Biochemist: The target is a DUF6318 domain-containing protein from Oryzihumus leptocrescens, possibly just one domain of it: MPAAARAHTPAGAEAFARYFFAQFNASLQQAKPDLLGGLASDACKSCQAFIDTAVEYRTNGQHYSGEPFTVATVGAIDQQGNDETRVLVSGVQHPGAVVDASGKIVQQTKYQKGQFSVHLKWINGAWVAEELKVVK

The starting binder is a nanobody, numbered sequentially along its chain: QVQLVESGGGLVQPGGSLRLSCAASGSTSSIIKMGWYRQAPGEQRESVASMPLLILFFYADSVKGRFTISRDNAKNTVALQMNSLKPEDTAVYYCHARTKVGGSIEDYWGQGTQVTVSS

Predicted complex (target, then binder):
Amino acid sequence: MPAAARAHTPAGAEAFARYFFAQFNASLQQAKPDLLGGLASDACKSCQAFIDTAVEYRTNGQHYSGEPFTVATVGAIDQQGNDETRVLVSGVQHPGAVVDASGKIVQQTKYQKGQFSVHLKWINGAWVAEELKVVK
Amino acid sequence: QVQLVESGGGLVQPGGSLRLSCAASGSTSSIIKMGWYRQAPGEQRESVASMPLLILFFYADSVKGRFTISRDNAKNTVALQMNSLKPEDTAVYYCHARTKVGGSIEDYWGQGTQVTVSS
């Protein structure tokens, strides 16, 4: 985790949100759910769905070919004291593929713009993703 | 527990369109993924389209560009828009939901709706 993502500031929350989506991408590219495991609370249903997707890839010998979600912008948009913030994340999913161990394409994705509000809480000296919502 | 009810299947000519709908009821706040599977006679059930919450919509290669999954969170419904239908799309289509409560994963299935593409 980058040092910037460990800062207890709005800029640190922004850096953490970027890191979260980088780990999301890596978890699907490598079929490694553990890359997300420490970054999200159990209450984050979207985060659990992402972790479950990586578990399915690992179980099935599959992985994502390419980058699942390319982040364009991040910005803190709401704060509740120092310990909670919402970060607006925008980006795109380019057309991509899920491939099996032989390189056969088993699923495809379409181009899609995405904009998300990421609710972050500062818990035990670190940012943790508590909720992701689609904004649009 | 989650109950799933599909609708919208039927008979359509090649090149036609259908829209399937699935209504979820019960403990729907625990749902982490919804999607559509299909099963043709003599074949295994296969994933057609799925959406883990929010940012990824996955599609089988065979439906590339023709099918679109969508969700209406206010009504707890998921839909599958099927365009440019081919005889190969003939199958029973099943709504699927996955829940996570604590560490427990559960999968729920609808009863299925028949889609027949024939001239």

Where does it sit?

Structural biologist: Every structure and binding outcome here is computed, not measured. CDR2 lies against hydrophobic target residues, including Phe24, Phe50 and Phe116, and continues alongside the target's Gln107 to Lys110 stretch, helped by the framework. CDR1 and CDR3 face the target helix carrying Lys45, Gln48, Asp52 and Glu56. Each round is compared with the reference, the best design so far.

Biochemist: In CDR2, Leu53 touches target Lys45 and Ser46, and Ile55 touches target Phe24, Phe50 and Phe116. Characterise the outcome of L53R/I55M.

Structural biologist: Predicted binding improves, making this the reference. Arg53 also reaches target Ala49, Met55 adds target Phe69, and the binder's Leu56 gains a backbone hydrogen bond to target Gln93. Flexible methionine may fit the aromatic cluster better, though neither swap can be credited alone.

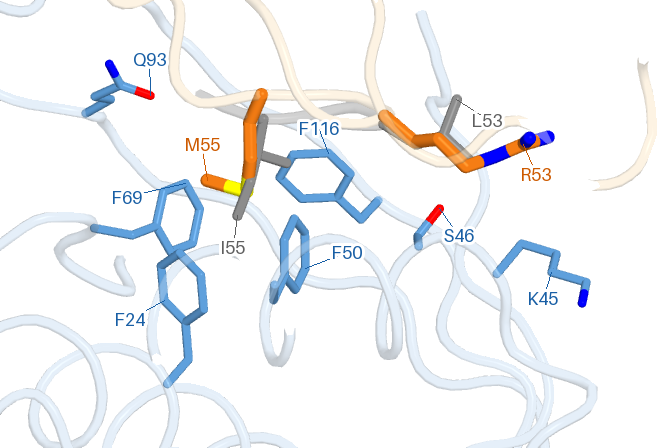
L53R/I55M near target Lys45, Ser46, Phe50 and Phe69, with old side chains gray, new ones orange and target residues blue. These views use one predicted model apiece and draw its polar contacts as dashes; the text follows the consensus of the predictions, so the two can differ.

Biochemist: In CDR1, Ile32 rests on target Ala49 and Asp52, while Lys33 forms a salt bridge with target Glu56. Is I32N/K33H favourable?

Structural biologist: No, it is predicted to be strongly unfavourable. Asn32 keeps only Ala49, and His33 touches Ala49 and hydrogen-bonds to target Thr53. The Glu56 bridge goes, as does one from the binder's Arg98 to Asp52. Poorer charge pairing may be responsible, even though the binder's Lys100 picks up Asp52.

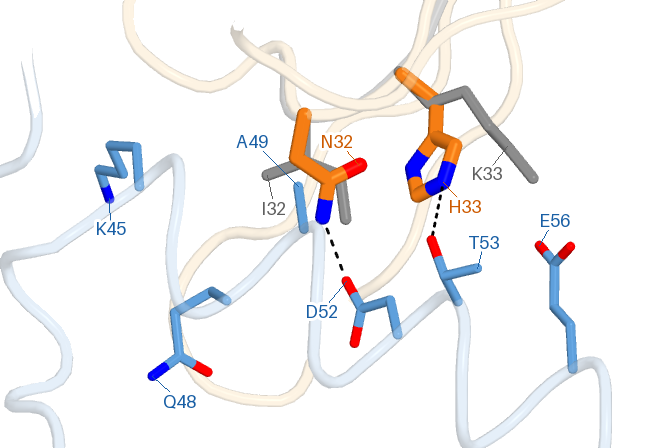
I32N/K33H beside target Ala49, Asp52, Thr53 and Glu56.

Biochemist: CDR2's Tyr59 pairs backbones with target Gln108 and touches target Lys110. CDR3's Arg98 bridges to target Asp52 and Glu56. Does Y59F/R98T damage the interface?

Structural biologist: Yes, predicted binding suffers badly. The model cannot place this binder reliably, so there are no contacts to interpret, and this round cannot divide the blame.

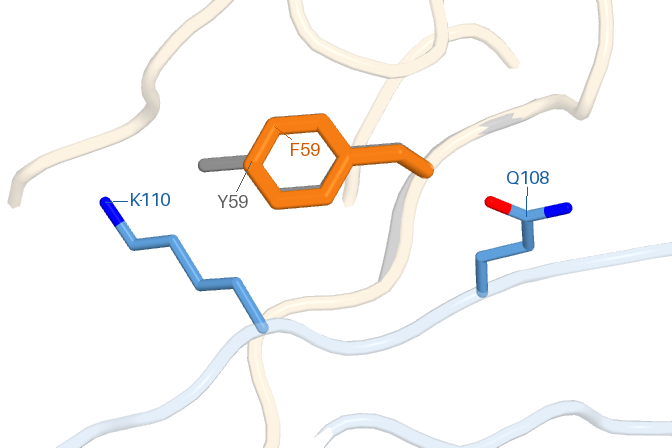
The Y59F swap beside target Gln108 and Lys110.

Biochemist: What is the outcome of R98T alone, replacing that partner of target Asp52 and Glu56?

Structural biologist: Severely impaired binding, by prediction. Thr98 makes no consistent target contact, presumably being too short and lacking the charge to engage those acids. This swap is enough for a large loss without Y59F.

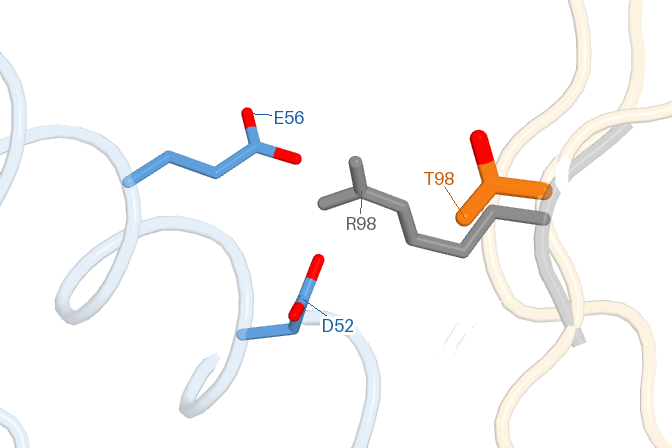
R98T opposite target Asp52 and Glu56.

Biochemist: The binder's Ile32 lies on target Ala49 and Asp52, and its Phe57, in CDR2, on target Gln112. Is I32Y/F57L a favourable change?

Structural biologist: No, the prediction is far worse, with no dependable pose. Tyrosine might crowd the helix, or leucine might support CDR2 less well, but nothing separates those possibilities.

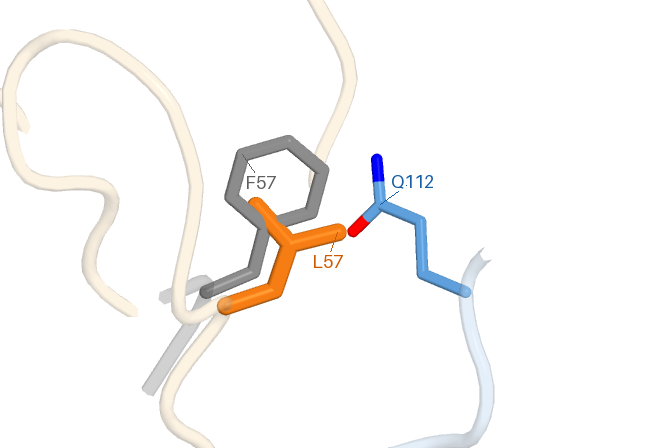
The F57L swap next to target Gln112.

Biochemist: Does R98Y, putting a ring where arginine pairs with target Asp52 and Glu56, hurt the interface?

Structural biologist: Yes, binding is expected to suffer greatly. Tyr98 leans on Asp52 but forms no salt bridge. The binder's Lys100 takes up Asp52 while losing its hydrogen bonds to target Lys45 and Gln48. Bulk apparently cannot replace positive charge here.

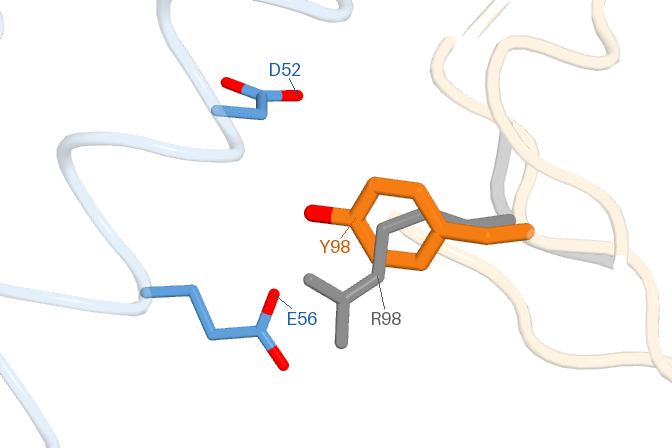
R98Y facing target Asp52 and Glu56.

Biochemist: Characterise Y59F alone, at the residue that pairs with target Gln108 and touches target Lys110.

Structural biologist: Predicted binding is impaired, though less than with R98T included. Phe59 retains both interactions, so the contacts don't explain why the hydroxyl matters.

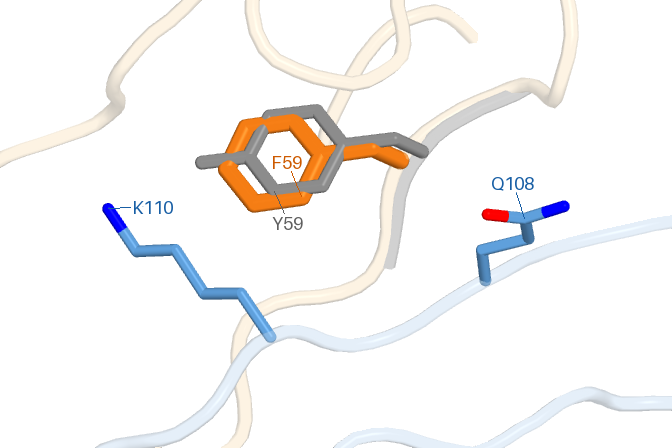
Y59F alongside target Gln108 and Lys110.

Biochemist: CDR2's Phe58 sits against target Thr53, Tyr57, Tyr64, Val98, Gln107 and Thr109. Is F58T favourable?

Structural biologist: Yes, the model favours it, and it becomes the reference. Thr58 touches only Gln107, but hydrogen-bonds to it. The binder's Leu54 gains target Phe50 and a backbone hydrogen bond to target Gln112, which the binder's Phe57 leaves. Its Leu56 also reaches target Leu28. Removing the ring may let the loop settle more snugly.

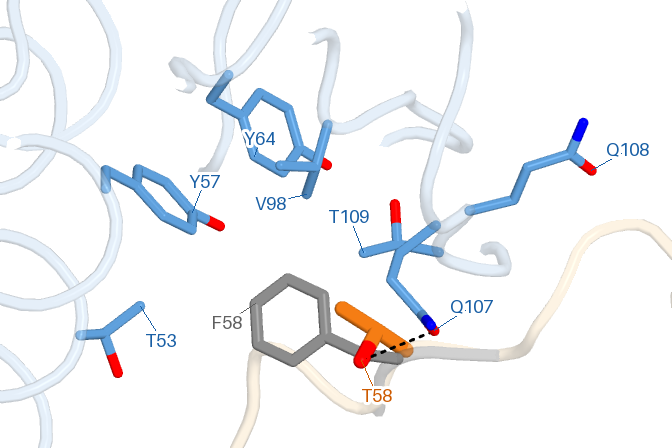
F58T among target Tyr57, Tyr64, Gln107 and Thr109.

Biochemist: The binder's Arg53 contacts target Lys45, Ser46 and Ala49. Its Leu56 touches target Phe24 and Leu28, with a backbone bond to Gln93. Does R53P/L56R damage the interface?

Structural biologist: Yes, the predicted loss is large, and no trustworthy pose emerges. Proline could distort the loop, and arginine would bring charge into a hydrophobic spot. Either might be responsible.

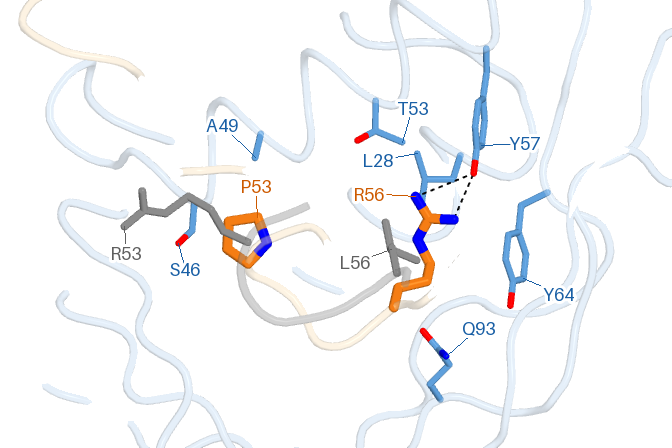
R53P/L56R near target Leu28, Ser46, Ala49 and Gln93.

Biochemist: With the same starting contacts, Arg53 on the target helix and Leu56 on target Phe24 and Leu28, what comes of R53K/L56S?

Structural biologist: Heavily impaired predicted binding, again without a reliable placement. Lysine preserves the charge, so I suspect the loss of leucine's hydrophobic surface, but the swaps aren't separated.

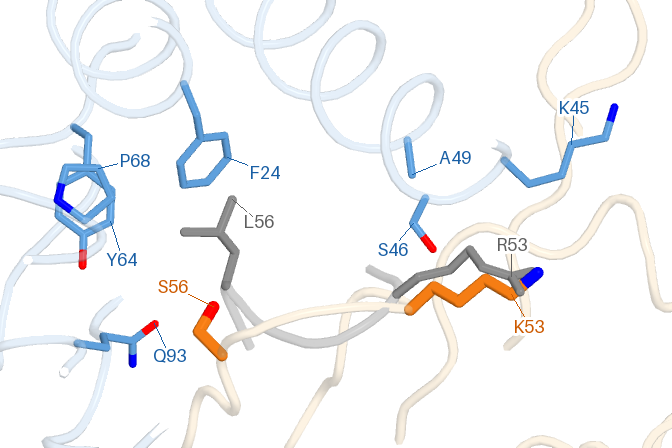
R53K/L56S near target Phe24, Lys45, Ser46 and Gln93.

Biochemist: The binder's Arg98 still bridges to target Asp52 and Glu56. Is R98D favourable?

Structural biologist: No, it is computed to be very unfavourable. Asp98 finds no stable partner and is probably repelled by the acids. Like threonine and tyrosine, it lacks the positive charge this patch seems to need.

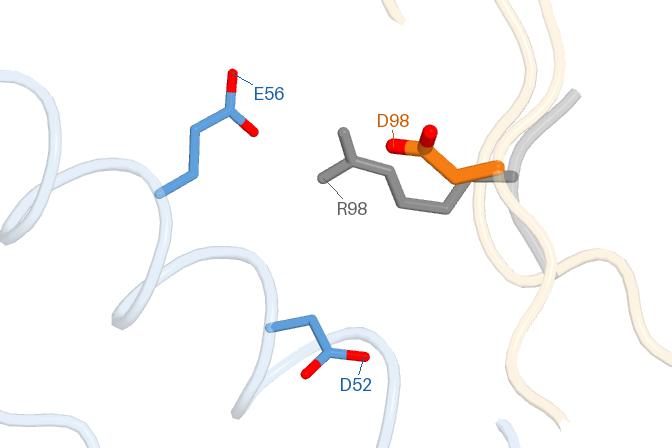
R98D across from target Asp52 and Glu56.

Biochemist: The binder's Met55 now nestles among target Phe21, Phe24, Phe50, Phe69 and Phe116. Does M55T harm the interface?

Structural biologist: Yes, predicted binding suffers. Of those rings, Thr55 keeps only Phe50. It hydrogen-bonds to target Gln93, while the binder's Leu54 loses its bond to target Gln112. A new polar contact probably cannot repay an underfilled aromatic pocket.

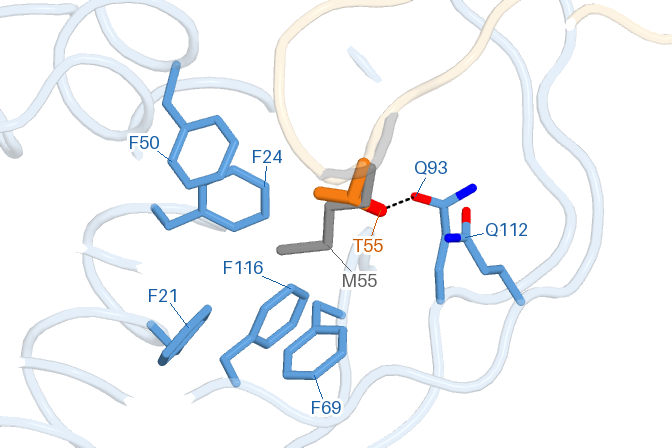
M55T amid target Phe21, Phe24, Phe50, Phe69, Gln93 and Phe116.

Biochemist: CDR3's Lys100 hydrogen-bonds to target Gln48 and has a backbone bond with target Lys45. Characterise K100Y.

Structural biologist: Improved binding is predicted, so this is the new reference. Tyr100 keeps both bonds, adds one to target Asp42, and lies against Asp42 and Gln48. The binder's Ile32 gains target Lys45, although framework Thr68 loses its bond to target Lys110. Tyrosine likely suits this spot by offering a broad face along with a polar tip.

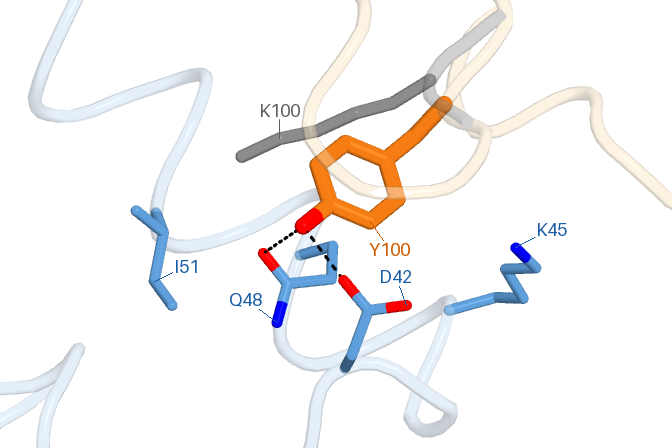
K100Y beside target Asp42, Lys45 and Gln48.

Biochemist: The binder's Ile105, in CDR3, only grazes target Asp52. Is I105K favourable?

Structural biologist: It is about neutral in the predictions, so the reference stays. Lys105 contacts Asp52 and forms a salt bridge. Perhaps that adds little because the binder's Arg98 already pairs with this acid.

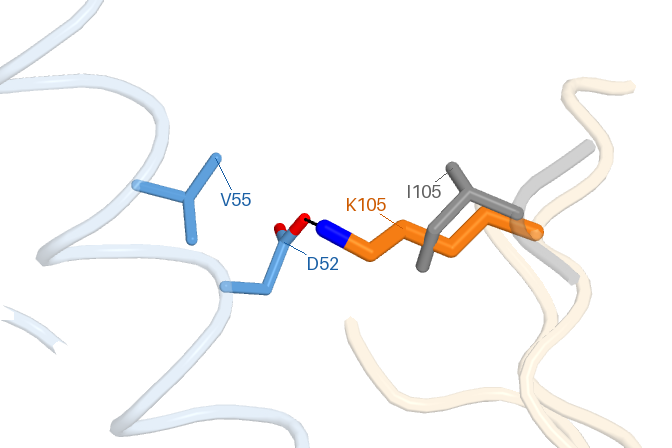
I105K near target Asp52 and Val55.

Biochemist: The binder's Arg53 currently rests on target Lys45 and Ser46. Does R53V damage the interface?

Structural biologist: Yes, binding is expected to weaken. Val53 touches only Ser46, and the binder's Tyr100 no longer lies against target Asp42. Arginine makes no salt bridge here, so its reach may be what counts.

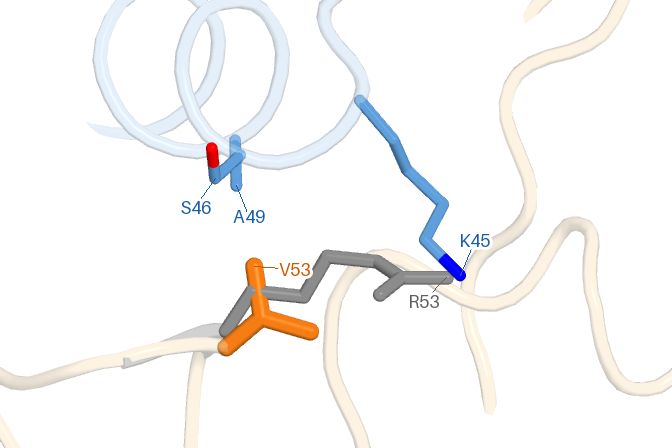
R53V beside target Lys45, Ser46 and Ala49.

Biochemist: What is the outcome of L56E, where the binder's leucine meets target Phe24 and Leu28 and its backbone bonds to Gln93?

Structural biologist: Greatly impaired predicted binding, with no credible pose. Burying a carboxylate against hydrophobic residues is probably costly. That fits the losses with arginine and serine here, although both came with another swap.

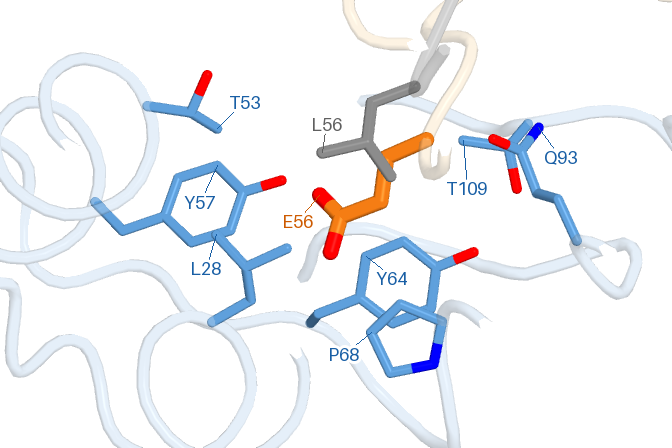
L56E, laid onto the earlier design's pose, near target Leu28, Tyr64 and Gln93.

Biochemist: Which design comes out best overall?

Structural biologist: The one carrying L53R/I55M/F58T/K100Y, with a confidently modelled interface and far better predicted binding than the start: QVQLVESGGGLVQPGGSLRLSCAASGSTSSIIKMGWYRQAPGEQRESVASMPRLMLFTYADSVKGRFTISRDNAKNTVALQMNSLKPEDTAVYYCHARTYVGGSIEDYWGQGTQVTVSS

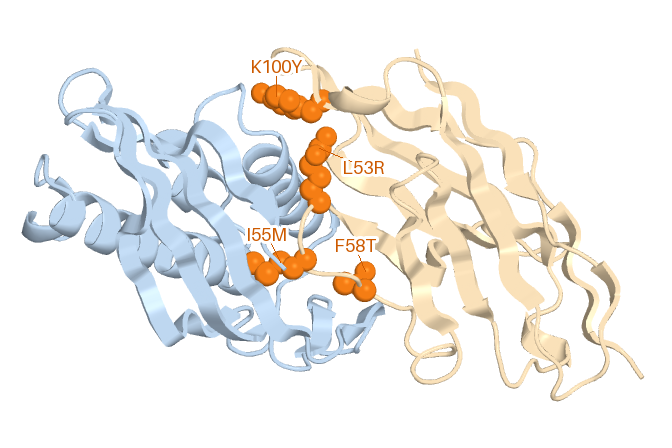
The whole final complex, target pale blue and binder pale orange, with side chains that differ from the start as orange spheres.

Biochemist: So what does this target want from a binder?

Structural biologist: The predictions favour a hydrophobic CDR2 tip, with Leu54, Met55 and Leu56 covering the target's phenylalanine cluster and Leu28. On one side, they prefer small, polar Thr58 against target Gln107, with Tyr59 retained beside target Gln108. On the other, they favour long Arg53 over target Lys45 and Ser46, and Tyr100 against target Asp42 and Gln48. Target Asp52 and Glu56 call for positive charge from Arg98, probably helped by Lys33, though that residue never changes alone.

They argue against neutralising or reversing the charge at binder position 98, putting polar or charged side chains at 55 or 56, shortening 53 to valine, or removing Tyr59's hydroxyl. Extra contacts are no guarantee either: a further salt bridge to target Asp52 leaves predicted binding about the same, while giving up Phe58's broad contact improves it.